# Designing a nanobody against a Chryseobacterium TfoX/Sxy family protein

The target, a TfoX/Sxy family protein from Chryseobacterium: MYNEQLVNRIRETLMHENNVIEKKMFQGLSFMVDDKLCIGVRNEEILCRIDPQQAELELEKEYCRPMIHGKRVAKGYIFVSKEGYHKNKDFQYYIDLCLAYNKVVQKAKKK

The starting nanobody, numbered sequentially along its chain: QVQLQESGGGLVQAGGSLRLSCAASGNTDGINLMGWYRQAPGKEREFVAAIVGDTITLYADSVKGRFTISRDNAKNTVYLQMNSLKPEDTAVYYCASTSRGYWGQGTQVTVSS

The predicted pose of the binder on its target:
Amino acid sequence: MYNEQLVNRIRETLMHENNVIEKKMFQGLSFMVDDKLCIGVRNEEILCRIDPQQAELELEKEYCRPMIHGKRVAKGYIFVSKEGYHKNKDFQYYIDLCLAYNKVVQKAKKK
Amino acid sequence: QVQLQESGGGLVQAGGSLRLSCAASGNTDGINLMGWYRQAPGKEREFVAAIVGDTITLYADSVKGRFTISRDNAKNTVYLQMNSLKPEDTAVYYCASTSRGYWGQGTQVTVSS
């Protein structure tokens, strides 16, 4: 499940990006930018794929939590609750972290 | 509206250095992400470096260790310090705030062997 107004807000931040595809993932919605996961929405939380070292710093904040995949922490992925993005400046901060990292992360290789 | 203007490009010998500047003017409130991109003749535009806020920097692997992005918020200016330049760095360099869709017009950097 995912909040449609939050999804629309993220769509607006991505309107200047090329090659944006939306996929339903894990009962939320994910935005793939240049074939790489960039931002997601689950309920009222945003999923951010950011630089792994920066993610460790963000996880010290009470409104950020790690993404758990099985028994492992998915490095570079954080959920930000509404308290962390309710101010527009803070929302844009997390979007900017995602967009910056998306430029350096490698596309998945075919095997 | 925001206007971005690059400067500091030129001709330089391999191993040399250049510093590019990108001055932003207009309504710059809320522009936190700035980046540098480059395009060589016949190639696609590629990412070079980005800065988020004052201190969060990311680099393409091809320039890591040689290039440094920084900013001066008092001057609304972003810099790209380019050291140990190689002929492969020859390109038009653009600054951008891609989240807002703003691009500069570019500055030519030519590195001779």

All structures here were computed, and the effect of each change was inferred from those predictions rather than measured.

## Design 1: V52Y

Changing the binder's Val52, in CDR2, to tyrosine was predicted to weaken binding greatly. Valine had packed against Asp96 and Leu97 on a target helix, whereas the tyrosine variant had no reliable pose. The ring may have been too large for a space that suited a compact side chain.

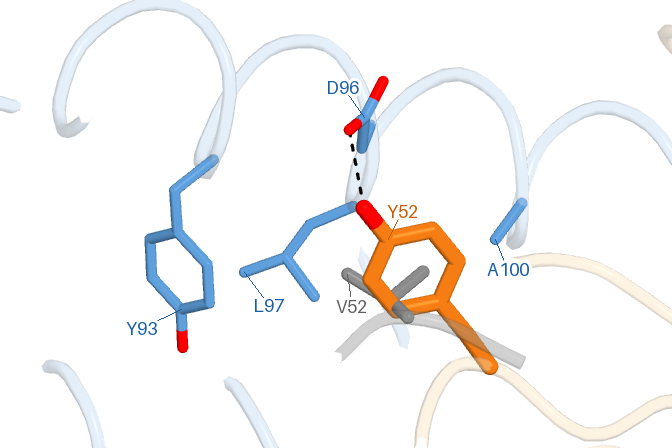
V52Y beside target Tyr93, Asp96, Leu97 and Ala100, with the old side chain gray, the new one orange and target residues blue. Dashes in these pictures mark polar contacts in a single prediction; the text goes by what most predictions agree on, which may be fewer bonds.

## Design 2: L33V

In CDR1, L33V came out far behind the starting design in the prediction. Leucine had rested on the target's Asp96 and Leu99, and with valine the complex could not be modelled confidently. Valine is also hydrophobic, but being a carbon shorter, it perhaps could not reach the helix.

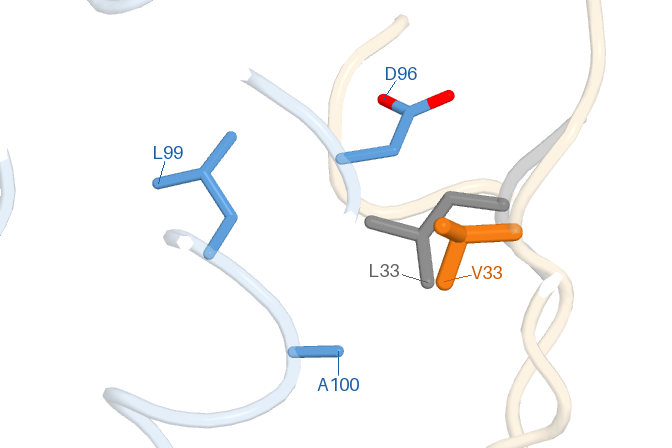
L33V with target Asp96, Leu99 and Ala100.

## Design 3: N32I

The neighboring CDR1 change N32I was predicted to be harmless, with no clear benefit, and was not kept. Asparagine had only grazed the target's Tyr93 and Asp96. Isoleucine packed against target Gln92 and Tyr93, and the binder's Ser99 gained a hydrogen bond to target Asp96. Evidently, extra contacts did not guarantee a better prediction.

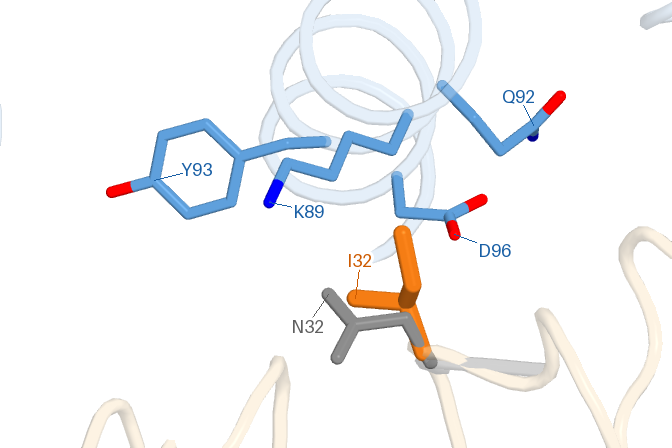
N32I with target Lys89, Gln92, Tyr93 and Asp96.

## Design 4: S99D

With S99D in CDR3, the nanobody was predicted to bind much more weakly. Serine had lightly touched the target's Thr13, His16, Gln92, Asp96 and Leu99. Aspartate put a negative charge close to that of target Asp96, making repulsion the likely cause.

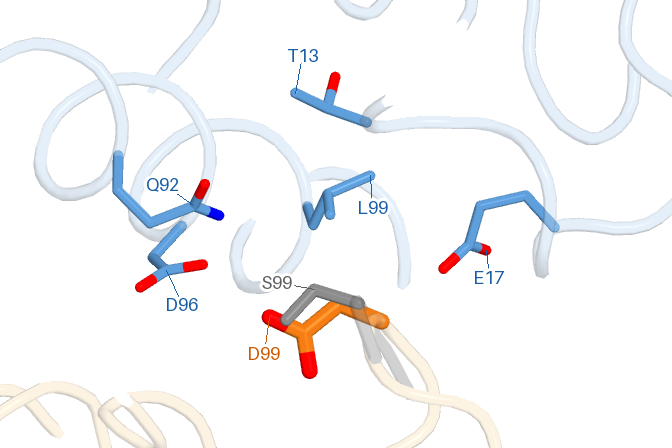
S99D with target Thr13, Glu17, Gln92, Asp96 and Leu99.

## Design 5: L33W

Tryptophan in place of the binder's Leu33 was predicted to be very harmful. Leucine's packing on target Asp96 and Leu99 gave way to an uncertain pose. Since valine had also fared badly, the site seemed to need a particular shape, which hydrophobic bulk alone could not supply.

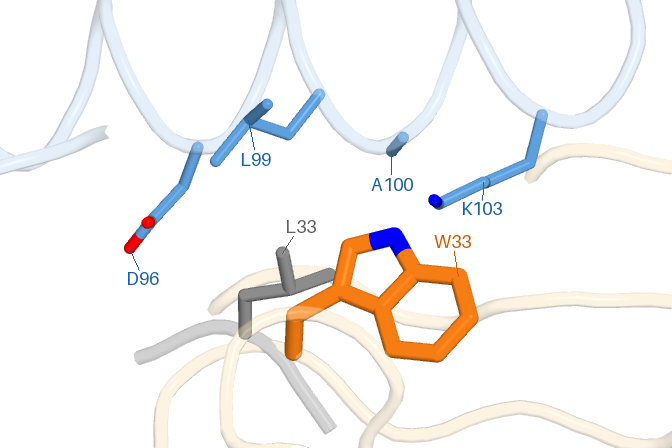
L33W with target Asp96, Leu99, Ala100 and Lys103.

## Design 6: T98Y

The CDR3 change T98Y fell far behind in the prediction. Threonine had made only glancing contact with the target's His16, Glu17 and Lys103, while tyrosine packed against Lys103. An aromatic ring can lie comfortably along a lysine side chain, so the contacts did not explain the loss.

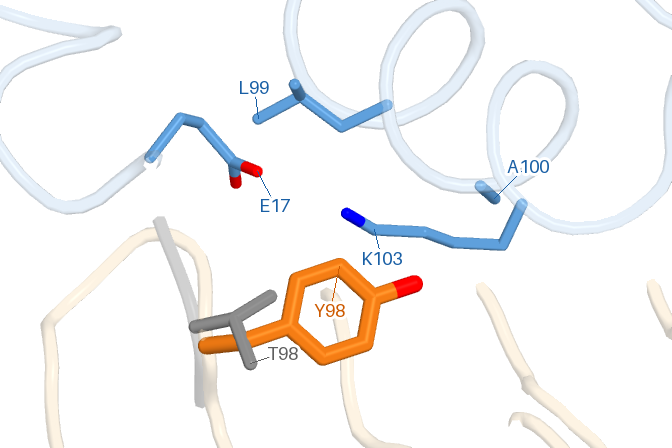
T98Y with target Glu17, Leu99, Ala100 and Lys103.

## Design 7: G101V

G101V, also in CDR3, was predicted to weaken binding sharply. Glycine had just brushed His16 in a target loop, and the valine variant could not be placed with confidence. Glycine allows backbone angles that other residues resist, and CDR3 may have relied on that freedom.

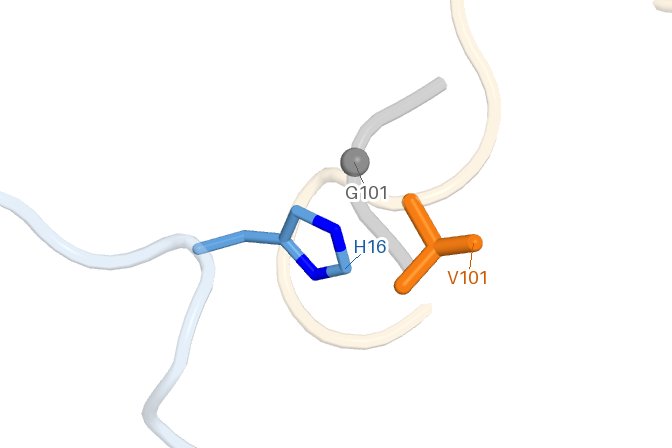
G101V with target His16.

## Design 8: I56S

Replacing the binder's Ile56, in CDR2, with serine was predicted to weaken binding. Isoleucine had packed on the target's Gln54, Tyr93 and Leu97, but the small, polar serine scarcely reached Gln54 and Leu97. The binder's Leu58 picked up target Asp51, and its Ser99 formed a hydrogen bond to target Asp96. These gains apparently did not make up for the lost hydrophobic packing.

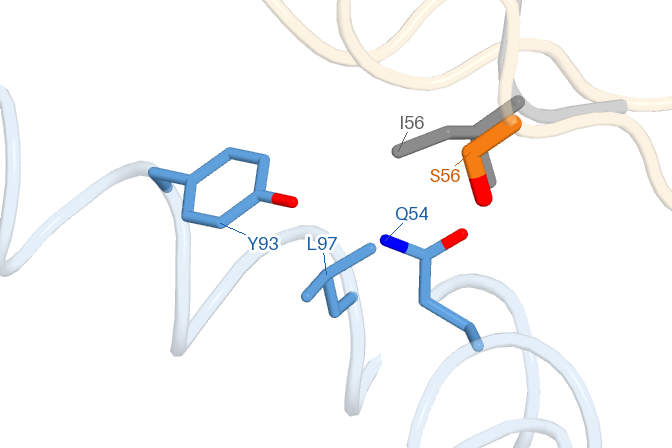
I56S with target Gln54, Tyr93 and Leu97.

## Design 9: V52L

The conservative CDR2 change V52L was predicted to make the nanobody bind far more weakly. Where valine had sat against target Asp96 and Leu97, leucine gave no trustworthy pose. Both are hydrophobic, so the extra carbon or the different branching was probably responsible.

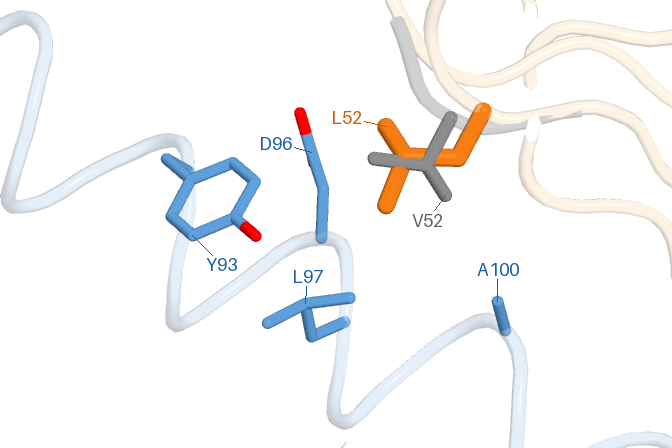
V52L with target Tyr93, Asp96, Leu97 and Ala100.

## Design 10: L33F

Phenylalanine at binder position 33 came out far behind in the prediction. The model no longer settled on a pose, so nothing dependable replaced leucine's contacts with target Asp96 and Leu99. A flat, rigid ring may have fitted this part of the helix less well than leucine's branched tip.

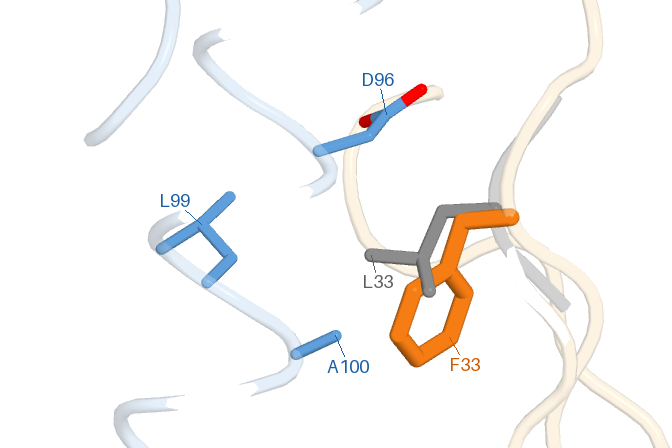
L33F with target Asp96, Leu99 and Ala100.

## Design 11: L33H

L33H was predicted to do great harm to binding. Histidine could in principle hydrogen-bond to target Asp96, which the binder's leucine had packed against along with target Leu99, but no convincing complex emerged. A smaller, more polar ring seemed no better a fit than the large ones.

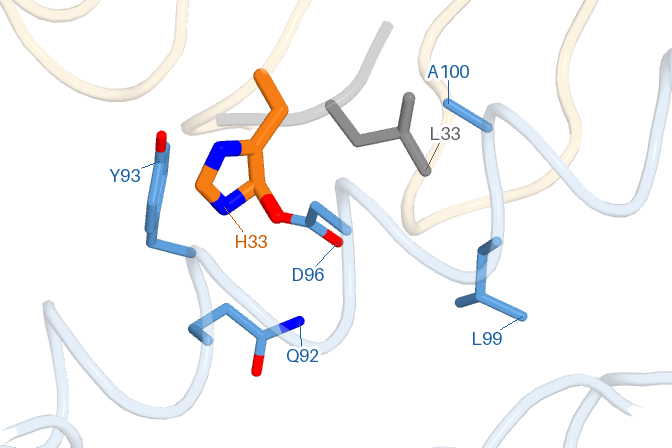
L33H with target Gln92, Tyr93, Asp96, Leu99 and Ala100.

## Design 12: R100Y

With R100Y in CDR3, the nanobody was predicted to bind more tightly, and this became the best design so far. Arginine had made a backbone hydrogen bond to the target's His16. Tyrosine only skimmed target His16 and Gln92, while the binder's Ser99 gained a hydrogen bond to target Asp96.

Tyrosine may have helped CDR3 settle against the target. However, the same serine bond had appeared in designs 3 and 8 without an overall gain, so the contacts did not fully explain the result.

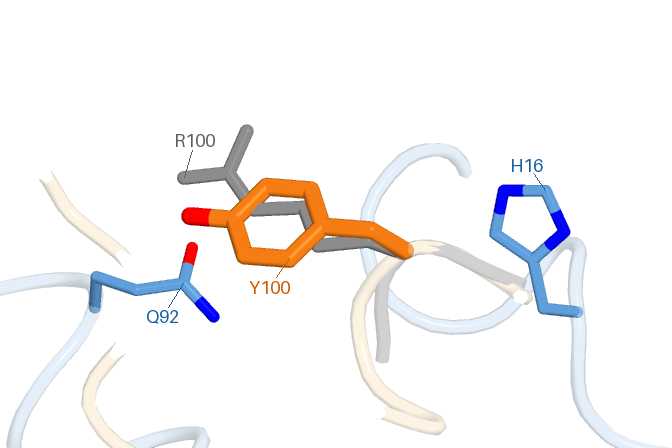
R100Y with target His16 and Gln92.

## Design 13: L33K

Added on top of R100Y, L33K was predicted to weaken binding severely. In the best design so far, the binder's Leu33 packed on target Asp96 alone. Lysine might have formed a salt bridge there, yet the variant had no credible pose. A complementary charge apparently could not substitute for leucine's fit.

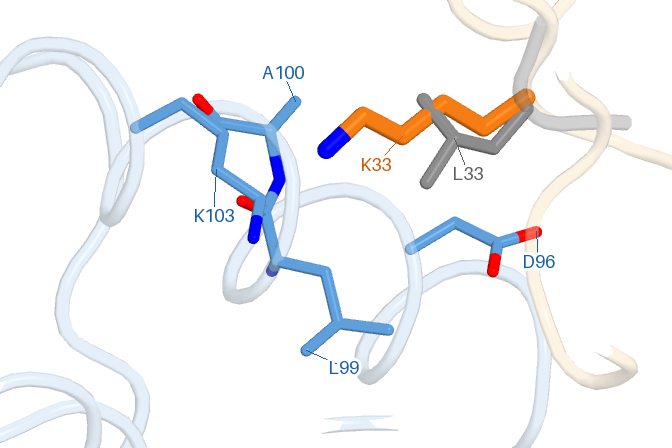
L33K laid onto the earlier design's pose, with target Asp96, Leu99, Ala100 and Lys103.

## Design 14: L33V

L33V, this time combined with R100Y, came out far behind the best design so far in the prediction. As in design 2, trading the leucine that lay on target Asp96 for valine left the pose unresolved. The altered CDR3 did not appear to relax the need for leucine's reach.

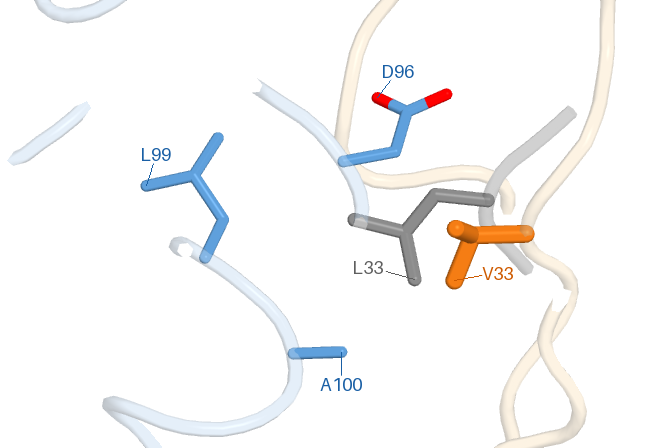
L33V with target Asp96, Leu99 and Ala100.

## Design 15: G101Y

Tyrosine in place of the binder's Gly101 was predicted to be very harmful. It turned glycine's faint contact with target His16 into real packing, and the binder's Tyr100 also packed on target Lys103. The added contacts did not account for the decline, which may instead have reflected the loss of glycine's flexibility.

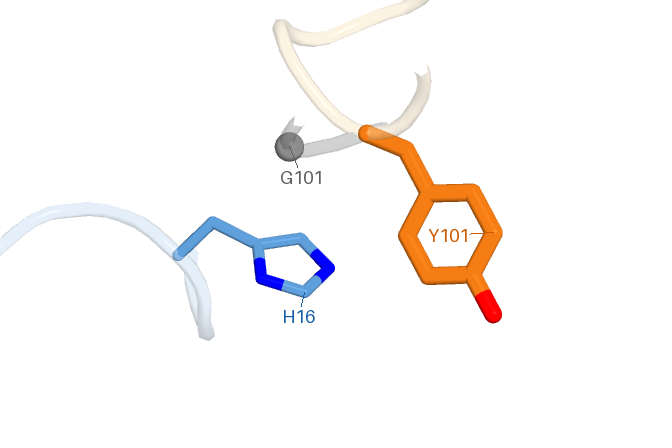
G101Y with target His16.

## Design 16: G101R

The G101R variant was predicted to bind much more weakly than the best design so far. Arginine packed on target His16, which glycine had hardly touched, but over in CDR2 the binder's Val52 lost target Asp96 and its Ile56 lost target Tyr93. Branched, aromatic and charged replacements had all fared badly, suggesting that the position had little tolerance for a side chain.

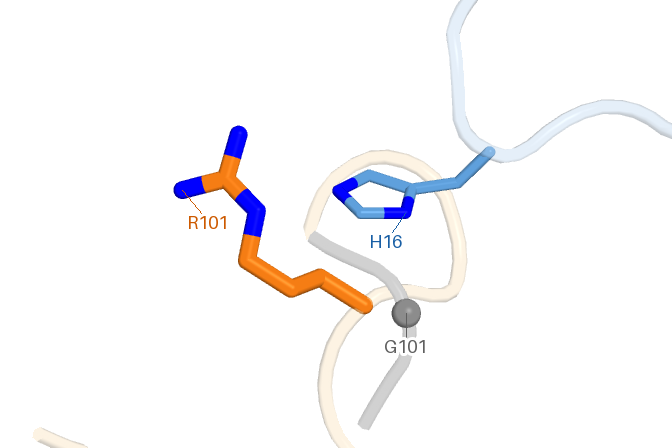
G101R with target His16.

## Design 17: L58F

The CDR2 change L58F was predicted to strengthen binding, and it joined R100Y in the best design so far. Phenylalanine packed on the same target residues as leucine had: Ala100, Tyr101 and Val104. Its broader ring plausibly covered this hydrophobic patch more fully. The gain came even though the binder's Ile56 stopped packing on target Tyr93.

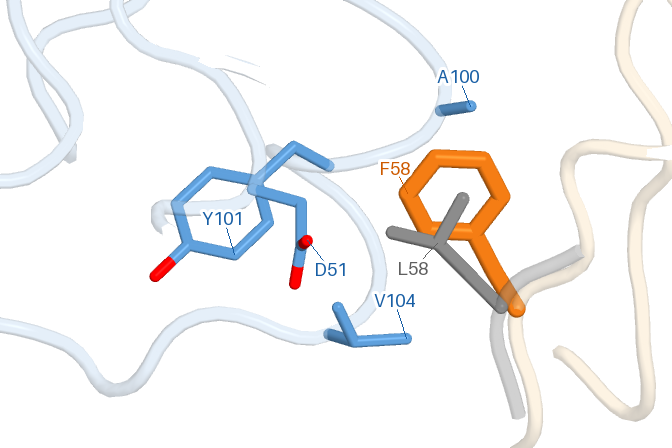
L58F with target Asp51, Ala100, Tyr101 and Val104.

## Design 18: V52H

Introduced alongside R100Y and L58F, V52H fell far behind in the prediction. The binder's valine had packed on target Tyr93, Asp96 and Leu97. Histidine kept the first two and hydrogen-bonded to Asp96, but lost Leu97. The binder's Leu33 gained target Ala100, while its Ile56 lost target Gln54. The larger, polar ring probably disturbed the packing by more than a hydrogen bond could repay.

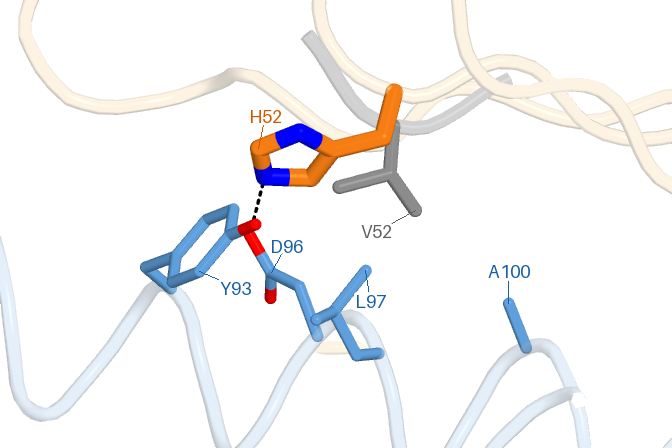
V52H with target Tyr93, Asp96, Leu97 and Ala100.

## Design 19: V52L

V52L, now combined with R100Y and L58F, was predicted to weaken binding and was not kept. Unlike in design 9, there was a pose to inspect, and leucine retained valine's contacts with target Tyr93, Asp96 and Leu97. As with histidine, though, the binder's Leu33 gained target Ala100 and its Ile56 lost target Gln54. That shared shift suggested that a larger residue nudged the binder out of its preferred position.

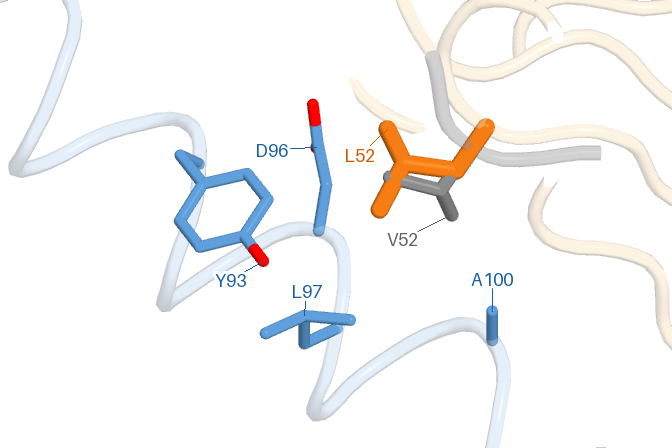
V52L with target Tyr93, Asp96, Leu97 and Ala100.

## The final design

The overall best was design 17, carrying R100Y and L58F: QVQLQESGGGLVQAGGSLRLSCAASGNTDGINLMGWYRQAPGKEREFVAAIVGDTITFYADSVKGRFTISRDNAKNTVYLQMNSLKPEDTAVYYCASTSYGYWGQGTQVTVSS

It was predicted to bind more tightly than the starting nanobody, and its interface was modelled with confidence. In this complex, the binder's Tyr100 made the backbone hydrogen bond to target His16 that arginine had made at the start.

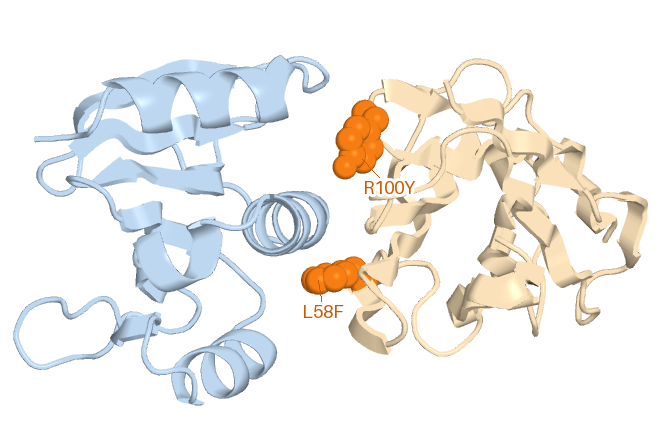
The whole final complex, with the target pale blue, the binder pale orange and the side chains that differ from the start as orange spheres.

## What this target wants from a binder

The predictions favored closely fitted hydrophobic side chains along the target's helical stretch from Tyr93 to Val104. On the binder, that meant leucine at 33 against target Asp96, a compact valine at 52 against target Tyr93, Asp96 and Leu97, and isoleucine at 56 against target Gln54 and Leu97. Binder position 58 did better with phenylalanine than leucine over target Ala100, Tyr101 and Val104. The binder's framework residue Phe47 packed on target Lys103 and Val104, though it was never varied.

In the binder's CDR3, the predictions favored threonine at 98, a small, neutral serine at 99 that could hydrogen-bond to target Asp96, tyrosine at 100 near target His16, and glycine at 101.

On the binder, they disfavored every replacement tried for Leu33 or Gly101, larger residues at 52, a small polar residue at 56, tyrosine at 98, and a negative charge at 99 beside target Asp96. Added contacts often brought no predicted benefit, and preserving the fit against the helix appeared to matter more.